# Recognition of a BON Domain by an Antibody Fv

The target is a BON domain-containing protein from a Caldilineaceae bacterium.

Target sequence: MRWFGTNYADERLVIEAESALAEDVVLNDIGGLGVTSNKGIVSLIGTVNSERERNHAEDAVRNALQRASLKHEQIVNNLAIR

Starting antibody Fv, the first template, numbered sequentially along each chain: VH: EVQLQQSGPELVQPGASVKISCKTSGYDFLSFDLHWVKQSHGKSLEWIGGILPKYGATSYKQSFKDKATLTVDKSSSTAYMELNSLTSEDSAVYYCATFHHKYWGQGTLVTVSA VL: DILLTQSPAILSVSPGERVSFSCRASQSARHLFHWFQQRINGSPRLLIEYISYLESGIPSRFSGSGSGTDFTLTINSVESEDIADYYCQQLHNSRFTFGSGTKLEIK

Computed backbone of the complex, before any changes:
């Protein structure tokens, strides 16, 4: 049964990641950033203004999930640069 | 264990400036935003602004943009807030906080004497 | 601008009673909504994050609920150590807003 596989708290992963993006002083003027998670695959969606901001958003989420000790499979950065 | 240790109480005269410190330990100081909060006597908590130490990037509540300046010293893992042109309305306890306000310093009382 | 309206300003109850704190947001908070306790001469202490997630080390008599613009903190059976001010907080568009606070008194 697939119940013996790894379990992920997808709802909690989304909440923690969204909070990290919303709190971040570098990203504070960027609206419309979103997060989804399915089986621990945390996906970042939306638009940022530069590659630096795109990379920073991923780092902010990674740092928040690690600090909260939340297990995840990977972070997929689907942020577009406008 | 995360700890935020603030500098001691300040008694200052109107028109002066004060610089409050928040020394951190127990986490990666560079990677997480640190925020400052004001609490006047008998009043609610008021967010002042935040800083991301890695870049020195800041965000301020509009009403504090001309009042507060946030800085860090990366080598000592210490955050600072400078308040300028002090008036009696600036008398308050000031807190530093991090991680969605999960960890708070002990507060720094600033008293602006008349 | 976000406003968080807490009511009532003061709750006065006997030990063992159930008490509820109300907070109304002027804009939807979704899940970025938190509750803090502040005892006299103390720093704020996180009780509940994300509406209903009880912080580690907080007694199970505390709970949070709500959605949209209306949120509630509940203490099932008040103890003397619960004498404090209670604040709601919302994070919206990178801005942190605190409620006006509700003072809990024990008769």
């Amino acid at each position: 049964m697939r119940w013996f596989g790894t379990n992920y708290a997808d709802e909690r992963l989304v909440i923690e990641a969204e909070s990290a993006l919303a709190e971040d002083v570098v990203l504070n003027d960027i609206g419309g950033l979103g997060v989804t998670s399915n089986k621990g695959i945390v996906s970042l969606i939306g638009t940022v203004n530069s590659e630096r901001e795109r990379n920073h958003a991923e780092d902010a989420v990674r740092n928040a999930l690690q600090r909260a000790s939340l297990k995840h499979e990977q972070i997929v950065n689907n942020l577009a640069i406008r | 264990e995360v700890q935020l240790q603030q500098s001691g109480p300040e008694l200052v005269q109107p028109g002066a400036s004060v610089k409050i410190s928040c020394k951190t330990s127990g986490y990666d100081f560079l990677s997480f935003d640190l925020h400052w909060v004001k609490q006047s006597h008998g009043k609610s908590l008021e967010w002042i602004g935040g800083i991301l130490p890695k870049y020195g990037a800041t965000s301020y509540k509009q009403s504090f943009k001309d009042k507060a300046t946030l800085t860090v010293d990366k080598s000592s893992s210490t955050a600072y807030m400078e308040l300028n042109s002090l008036t009696s309305e600036d008398s308050a306890v000031y807190y530093c906080a991090t991680f969605h306000h999960k960890y708070w310093g002990q507060g720094t009382l600033v008293t602006v004497s008349a | 601008d976000i406003l968080l309206t807490q009511s009532p300003a003061i709750l006065s109850v006997s030990p063992g009673e159930r008490v509820s704190f109300s907070c109304r947001a002027s804009q939807s908070a979704r899940h970025l909504f938190h509750w803090f306790q502040q005892r006299i001469n103390g720093s704020p202490r996180l009780l509940i994050e994300y509406i209903s997630y009880l912080e580690s080390g907080i007694p199970s008599r505390f709970s949070g609920s709500g959605s949209g613009t209306d949120f509630t903190l509940t203490i099932n059976s008040v103890e003397s150590e619960d004498i404090a001010d209670y604040y709601c907080q919302q994070l919206h568009n990178s801005r942190f807003t605190f409620g006006s606070g509700t003072k809990l008194e024990i008769k």

The structures and binding effects described here are all calculated estimates, which only experiment could confirm.

## 1. Heavy His100Gly

Heavy His100, in CDR-H3, made a hydrogen bond through its own backbone to target Glu23. The replacement was glycine, which has no side chain. Binding by the His100Gly variant was predicted to trail that of the template by a wide margin, so the template was kept. Gly100 retained the backbone hydrogen bond, and heavy Asp33 gained contact with target Asp24. The listed contacts therefore do not explain the loss, although the missing imidazole is the obvious suspect.

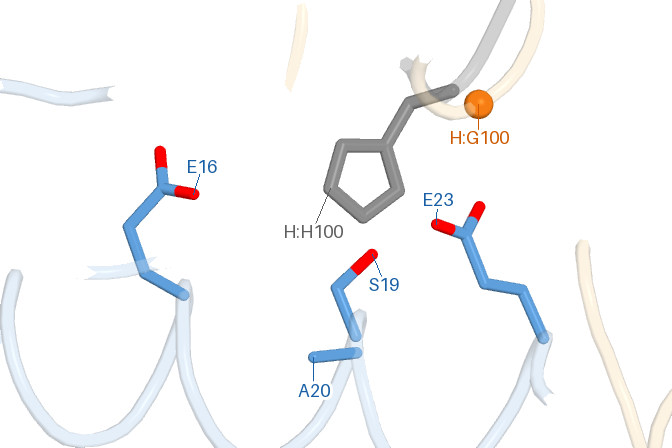
Close-up of heavy His100Gly, with the old side chain in gray, the new residue in orange and target residues Glu16, Ser19, Ala20 and Glu23 in blue. Here and below, any dashes link polar atoms that lie close in one sampled model; the text follows the consensus of the predictions, so the two can differ.

## 2. Heavy His100Lys

The same CDR-H3 position, again starting from His100 and its backbone hydrogen bond to target Glu23, next received lysine. Introduced into the binder, His100Lys gave a predicted affinity that was essentially conserved, and the template stayed as it was. Lys100 formed a salt bridge with target Glu16 and lay against Glu23, while the original backbone hydrogen bond was no longer seen. The new pairing of opposite charges may have offset that loss.

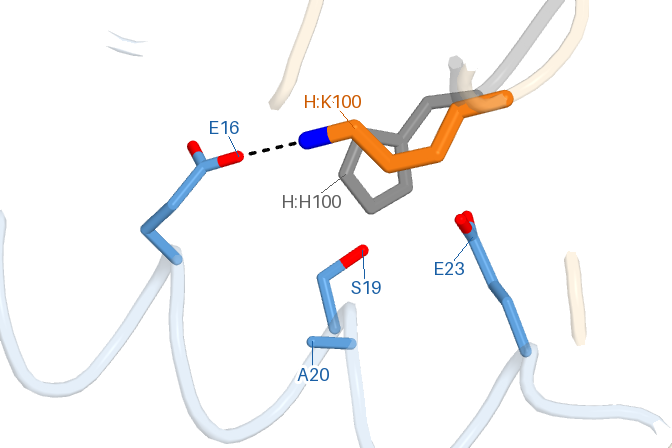
Close-up of heavy His100Lys near target residues Glu16, Ser19, Ala20 and Glu23.

## 3. Heavy Gly50Thr

Heavy Gly50, in CDR-H2, only grazed target Val25. Threonine added a branched side chain there. The modelling suggested that Gly50Thr hindered recognition of the target, and the variant was set aside. Thr50 did gain a fuller contact with Val25, but neighboring heavy Ser59 lost its own contact with that residue. The larger side chain probably took space that Ser59 had used, giving an exchange rather than a gain.

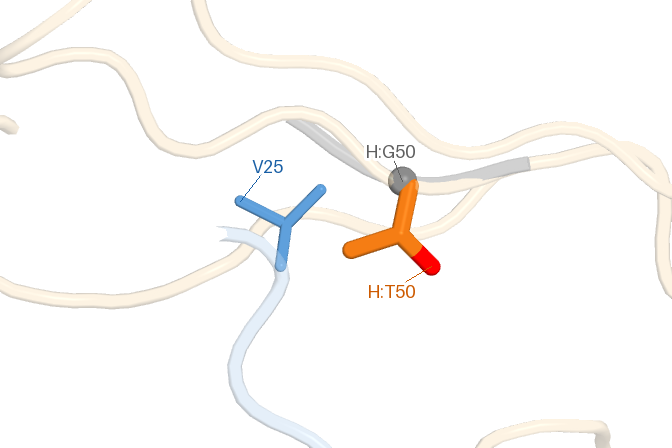
Close-up of heavy Gly50Thr beside target Val25.

## 4. Heavy Ser59Thr + heavy Tyr103Lys + light Leu32Phe

Three replacements were combined. Heavy Ser59, in CDR-H2, touched target Val25 and hydrogen-bonded to Asn28; heavy Tyr103, in CDR-H3, skimmed Arg67; light Leu32, in CDR-L1, rested on Ser19. With these changes in place, the prediction was looser binding, and the template was retained. Thr59 preserved both of its predecessor's interactions, and light Phe32 reached Glu18, Ser19 and Ala22. Lys103 had no lasting contact, perhaps because its positive charge was unwelcome near Arg67. Elsewhere, heavy His101 gained contact with Arg67, while heavy Phe99 lost it and heavy Tyr55 came away from His56. The shares of the three replacements cannot be separated.

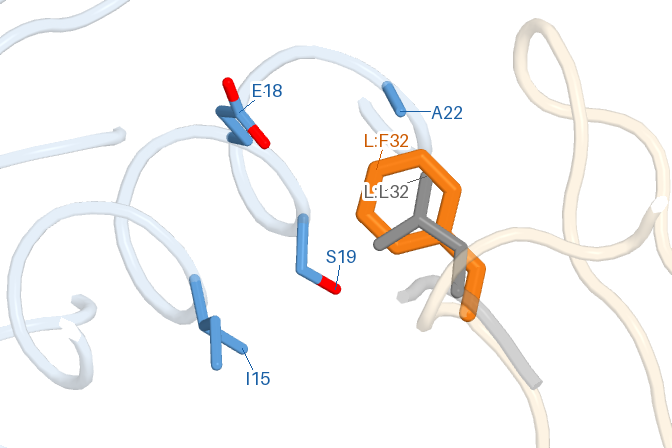
Close-up of light Leu32Phe near target residues Ile15, Glu18, Ser19 and Ala22.

## 5. Heavy Ser59Met + heavy Phe99His + light Phe96Arg

In the template, heavy Ser59 contacted target Val25 and hydrogen-bonded to Asn28, heavy Phe99 in CDR-H3 lay against Arg67, and light Phe96 in CDR-L3 lay against Glu23. All three were replaced together. There was reason to expect much weaker binding to the target, and the template did not change. The variant's placement on the target was too uncertain for new contacts to be read. Methionine cannot replace serine's side-chain hydrogen bonding, which may have contributed, but the effect cannot be assigned to any one replacement.

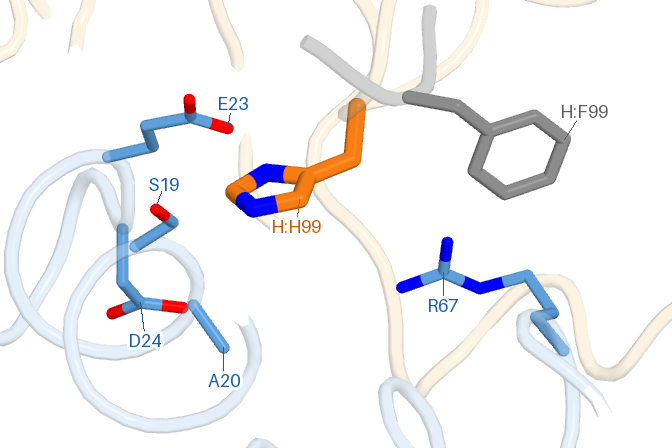
Close-up of heavy Phe99His near target residues Ser19, Ala20, Glu23, Asp24 and Arg67.

## 6. Heavy Ser31Glu + heavy Thr58Met + light His31Ile

Heavy Ser31, in CDR-H1, and heavy Thr58, in CDR-H2, made only marginal contact with target Asn63 and Val25, respectively. Light His31, in CDR-L1, was more engaged, packing against Ile15 and Glu18 and hydrogen-bonding to Glu18. The combined change was predicted to hurt binding severely, and it was not carried forward. No reliable arrangement at the interface emerged. Isoleucine's side chain cannot form the hydrogen bond that His31 made to Glu18, a plausible but unisolated part of the loss.

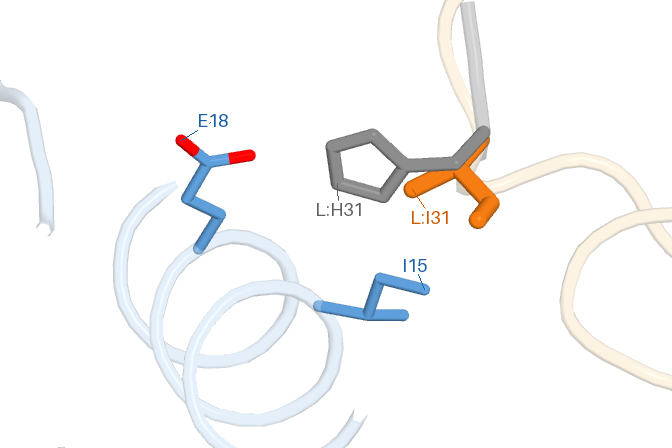
Close-up of light His31Ile, laid onto the earlier design's pose, near target residues Ile15 and Glu18.

## 7. Heavy Ser31Gly + heavy Gly50Ala + heavy Ile51Gln

These replacements fell in CDR-H1 and CDR-H2, at positions on the fringe of the interface: heavy Ser31 brushed target Asn63, while heavy Gly50 and Ile51 brushed Val25. Predicted binding by the triple variant fell far short of the template's, which remained in use. The model gave no trustworthy view of the new contacts. Placing polar glutamine where a hydrophobic residue had neighbored Val25 may have been unfavorable, but the three effects are entangled.

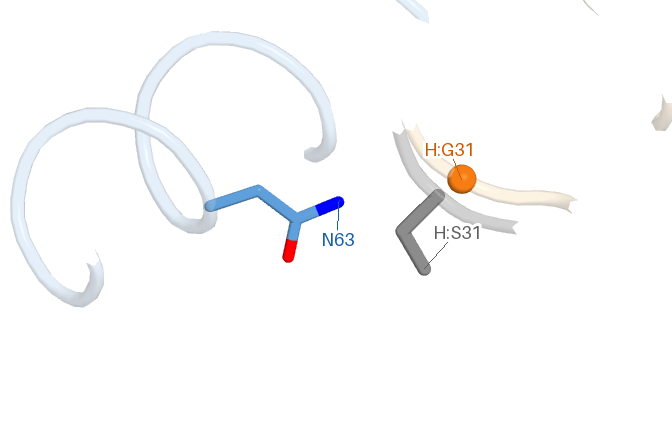
Close-up of heavy Ser31Gly near target Asn63.

## 8. Light Tyr50Val

Light Tyr50, in CDR-L2, lay across target Arg12, Ile15, Glu16 and Ser19 and hydrogen-bonded to Glu16. Valine replaced it. Introduced into the binder, Tyr50Val gave a predicted affinity that was badly compromised, leaving the template in place. Val50 kept only the contact with Ile15. Heavy Leu52 gained contacts with Val26 and His56, and heavy His100 with Ala20, but heavy Phe32 lost Arg67. The likely reason is that valine is too small to span the tyrosine's surface and has no hydroxyl.

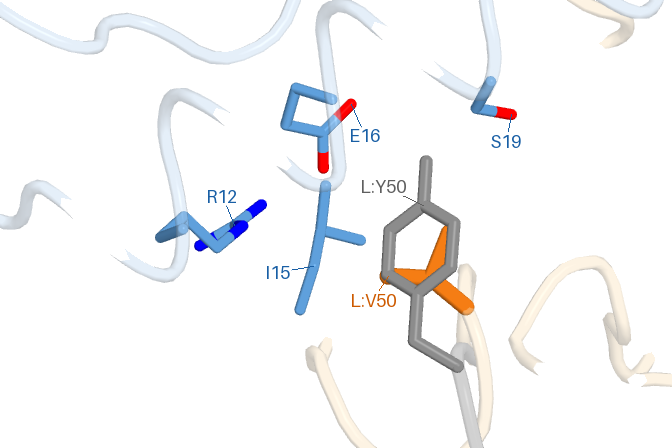
Close-up of light Tyr50Val near target residues Arg12, Ile15, Glu16 and Ser19.

## 9. Heavy Leu52Ile

Heavy Leu52, in CDR-H2, made light contact with target Asp24, Val25, Val26 and His56. Isoleucine has the same size and hydrophobic character but a different shape. The modelling suggested that Leu52Ile strongly hindered recognition of the target, so leucine stayed in the template. The variant's position on the target could not be settled, and the contacts offer no explanation. Side-chain shape is the only evident difference.

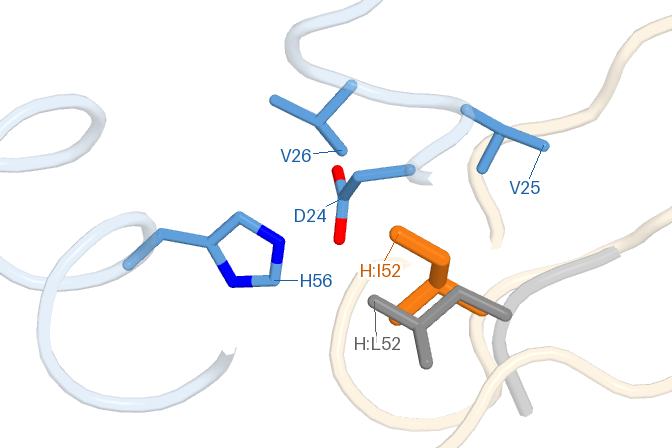
Close-up of heavy Leu52Ile near target residues Asp24, Val25, Val26 and His56.

## 10. Light Tyr50Asp

Light Tyr50 was replaced again, this time by aspartate, at the site where the tyrosine covered target Arg12, Ile15, Glu16 and Ser19 and hydrogen-bonded to Glu16. With Tyr50Asp, the prediction was much looser binding, and the template was unchanged. Asp50 formed a salt bridge with Arg12, a hydrogen bond to Ser19 and a contact with Ile15, but it also sat close to the like-charged Glu16. The binder shifted on the target, and heavy Phe32 lost Arg67, light His31 its hydrogen bond to Glu18, and light Ser94 its hydrogen bond to the backbone of Ala22. Repulsion from Glu16 probably contributed.

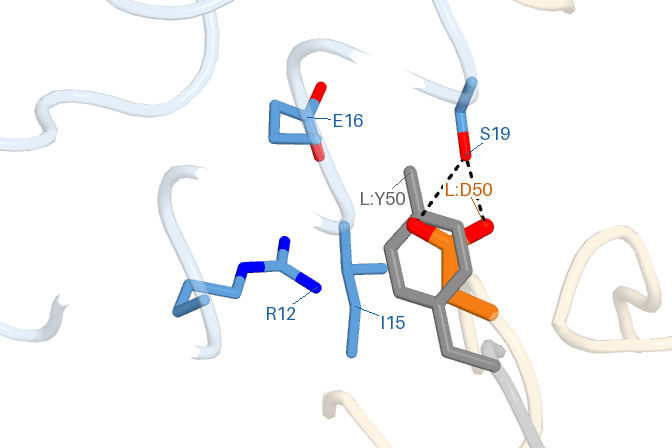
Close-up of light Tyr50Asp near target residues Arg12, Ile15, Glu16 and Ser19.

## 11. Heavy Ser31Thr + light Ser94Asp + light Phe96Leu

Heavy Ser31 lay at the margin near target Asn63. In CDR-L3, light Ser94 hydrogen-bonded to the backbone of Ala22 and touched Asn28, while light Phe96 packed against Glu23. There was reason to expect that the three replacements together made binding far weaker, and none was adopted. The new interface could not be modelled with confidence. Aspartate brought negative charge toward a region containing Glu23 and Asp24, a possible handicap, though the combination hides each contribution.

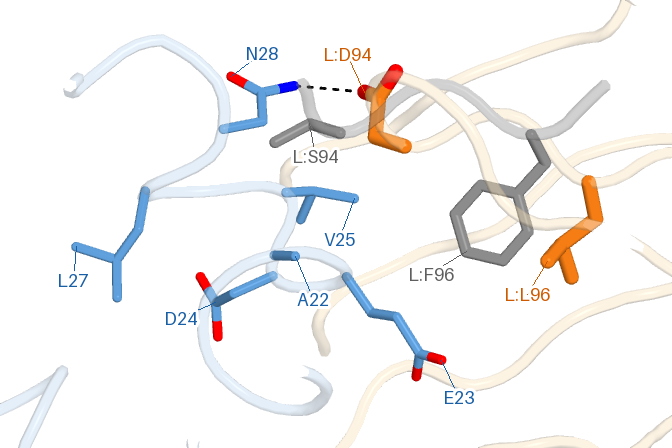
Close-up of light Ser94Asp and light Phe96Leu near target residues Ala22, Glu23, Asp24, Val25, Leu27 and Asn28.

## 12. Heavy Asp33Tyr

Heavy Asp33, in CDR-H1, contacted target Val25 and hydrogen-bonded to its backbone, but its negative charge lay close to Glu23 and Asp24. Tyrosine replaced it. The Asp33Tyr change was predicted to help binding, and the variant became the new template. Tyr33 packed against Glu23, Asp24 and Val25, kept the hydrogen bond to the backbone of Val25 and added one to Asp24. Heavy Ser59 lost contact with Val25, and light Ser94 with Asn28. Relief of charge repulsion, together with a larger contact surface, probably outweighed those losses.

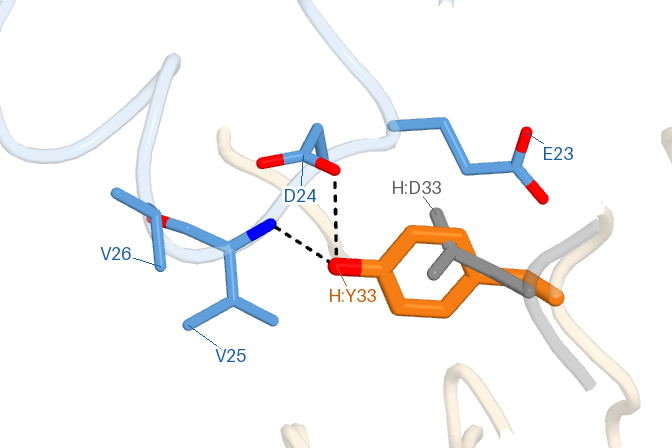
Close-up of heavy Asp33Tyr near target residues Glu23, Asp24, Val25 and Val26.

## 13. Heavy His100Trp + light Tyr53Trp + light Asn93Asp

In the new template, heavy His100 packed against and hydrogen-bonded to target Ser19 and Glu23. Light Tyr53, in CDR-L2, covered Arg12 and Ile15, and light Asn93, in CDR-L3, skirted Ala22 and Asn28. Predicted binding by the triple variant trailed the template's by a large margin, so the Tyr33 design was kept. Trp100 spread over Ser19, Ala20, Glu23 and Arg67 and retained a hydrogen bond to Glu23; Trp53 held the tyrosine's contacts, and Asp93 had none that lasted. However, heavy His35 lost its packing on Glu23, light Glu49 its salt bridge with Arg12, and light Tyr50 its contact with Arg12. Added aromatic bulk may have disturbed these neighbors, but no single replacement can be blamed.

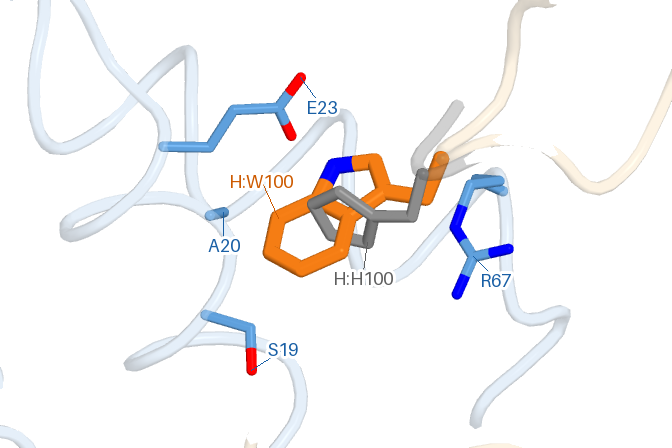
Close-up of heavy His100Trp near target residues Ser19, Ala20, Glu23 and Arg67.

## 14. Heavy Tyr33His + heavy Phe99Leu + light Asn93Lys

Heavy Tyr33 packed against target Glu23, Asp24 and Val25, with hydrogen bonds to Asp24 and the backbone of Val25. Heavy Phe99 lay on Arg67, and light Asn93 grazed Ala22 and Asn28. Introduced together, the three replacements gave a predicted affinity that was improved, and all three entered the template. His33 kept everything except the hydrogen bond to Asp24, Leu99 still covered Arg67, and Lys93 remained peripheral. Heavy Ser59 regained Val25, and light Ser94 exchanged a hydrogen bond to the backbone of Asp24 for one to Asn28; heavy His100 lost its packing on Glu23. Lysine's positive charge may suit this acidic region, but the gain belongs to the combination.

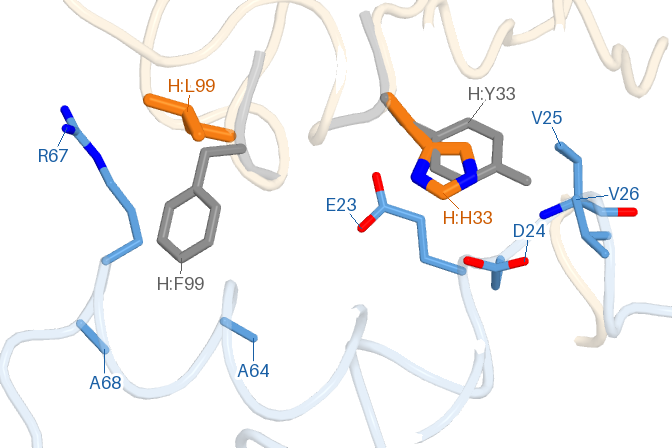
Close-up of heavy Tyr33His and heavy Phe99Leu near target residues Glu23, Asp24, Val25, Val26, Ala64, Arg67 and Ala68.

## 15. Heavy Ser31Glu + light Leu32Ile + light Tyr50Ile

Heavy Ser31 lay near target Asn63, and light Leu32 rested on Ser19. Light Tyr50 covered Arg12, Ile15, Glu16 and Ser19, with hydrogen bonds to Glu16 and Ser19. The modelling suggested that replacing all three hindered recognition of the target, and the template stood. Glu31 gained a hydrogen bond to Asn63, and Ile32 kept Ser19, but Ile50 touched only Ile15 and Glu16. Heavy His100 gained contact with Arg67, and light Glu49 a salt bridge with it. Loss of the tyrosine's reach and hydroxyl is a likely contributor, though not an isolated one.

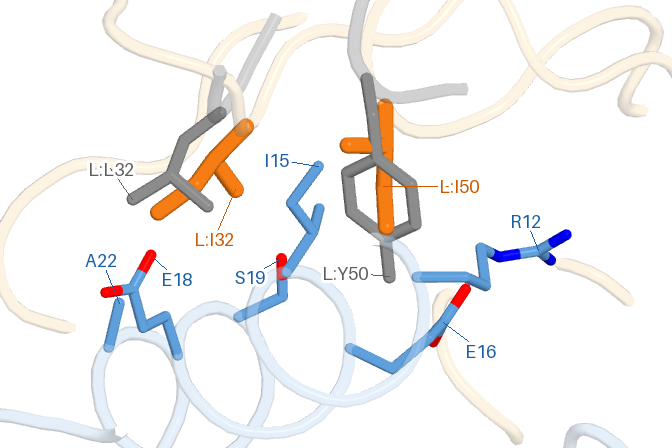
Close-up of light Tyr50Ile and light Leu32Ile near target residues Arg12, Ile15, Glu16, Glu18, Ser19 and Ala22.

## The Resulting Design

The best design overall was the template carrying heavy His33, heavy Leu99 and light Lys93, with predicted binding far better than that of the starting antibody.

Final sequence: VH: EVQLQQSGPELVQPGASVKISCKTSGYDFLSFHLHWVKQSHGKSLEWIGGILPKYGATSYKQSFKDKATLTVDKSSSTAYMELNSLTSEDSAVYYCATLHHKYWGQGTLVTVSA VL: DILLTQSPAILSVSPGERVSFSCRASQSARHLFHWFQQRINGSPRLLIEYISYLESGIPSRFSGSGSGTDFTLTINSVESEDIADYYCQQLHKSRFTFGSGTKLEIK

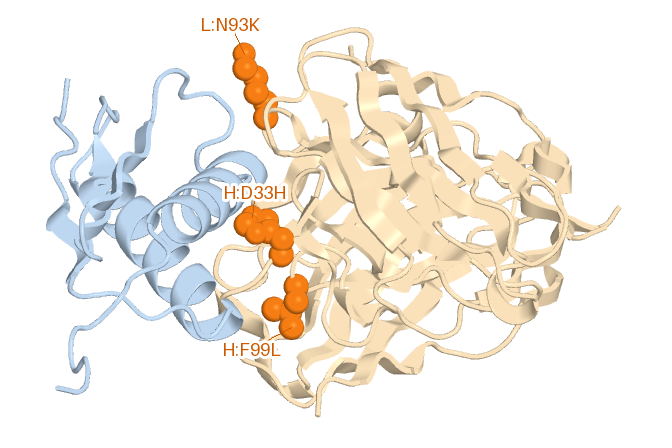
The whole final complex, with the target in pale blue, the binder in pale orange and the side chains that differ from the start as orange spheres.

## What This Target Wants from a Binder

The predictions favor a heavy chain that meets target Glu23, Asp24 and Val25 without adding negative charge. At heavy position 33, tyrosine improved on aspartate by itself, and histidine served well within a successful combination. Both can pack there and hydrogen-bond to the backbone of Val25.

Light position 50 favors tyrosine, whose broad ring and hydroxyl serve Arg12, Ile15, Glu16 and Ser19 together. Valine and aspartate each cost much predicted affinity, and isoleucine appeared in a weaker combination. A salt bridge to Arg12 did not compensate.

Heavy position 100 needs a side chain: histidine and lysine were predicted to be equivalent, while glycine was poor. Tryptophan remains doubtful, having been tried only in a losing combination. In CDR-H2, the predictions favor compact glycine at 50 and leucine at 52, where even isoleucine was costly.

Other lessons are less certain. Leucine at heavy 99 can cover Arg67, and lysine at light 93 is compatible with strong predicted binding, but neither was tested alone. Light His31, Ser94 and Phe96 make contacts worth keeping, although their replacements failed only in company. The main things to avoid are acidic side chains close to Glu16, Glu23 or Asp24, and extra bulk that displaces neighboring contacts.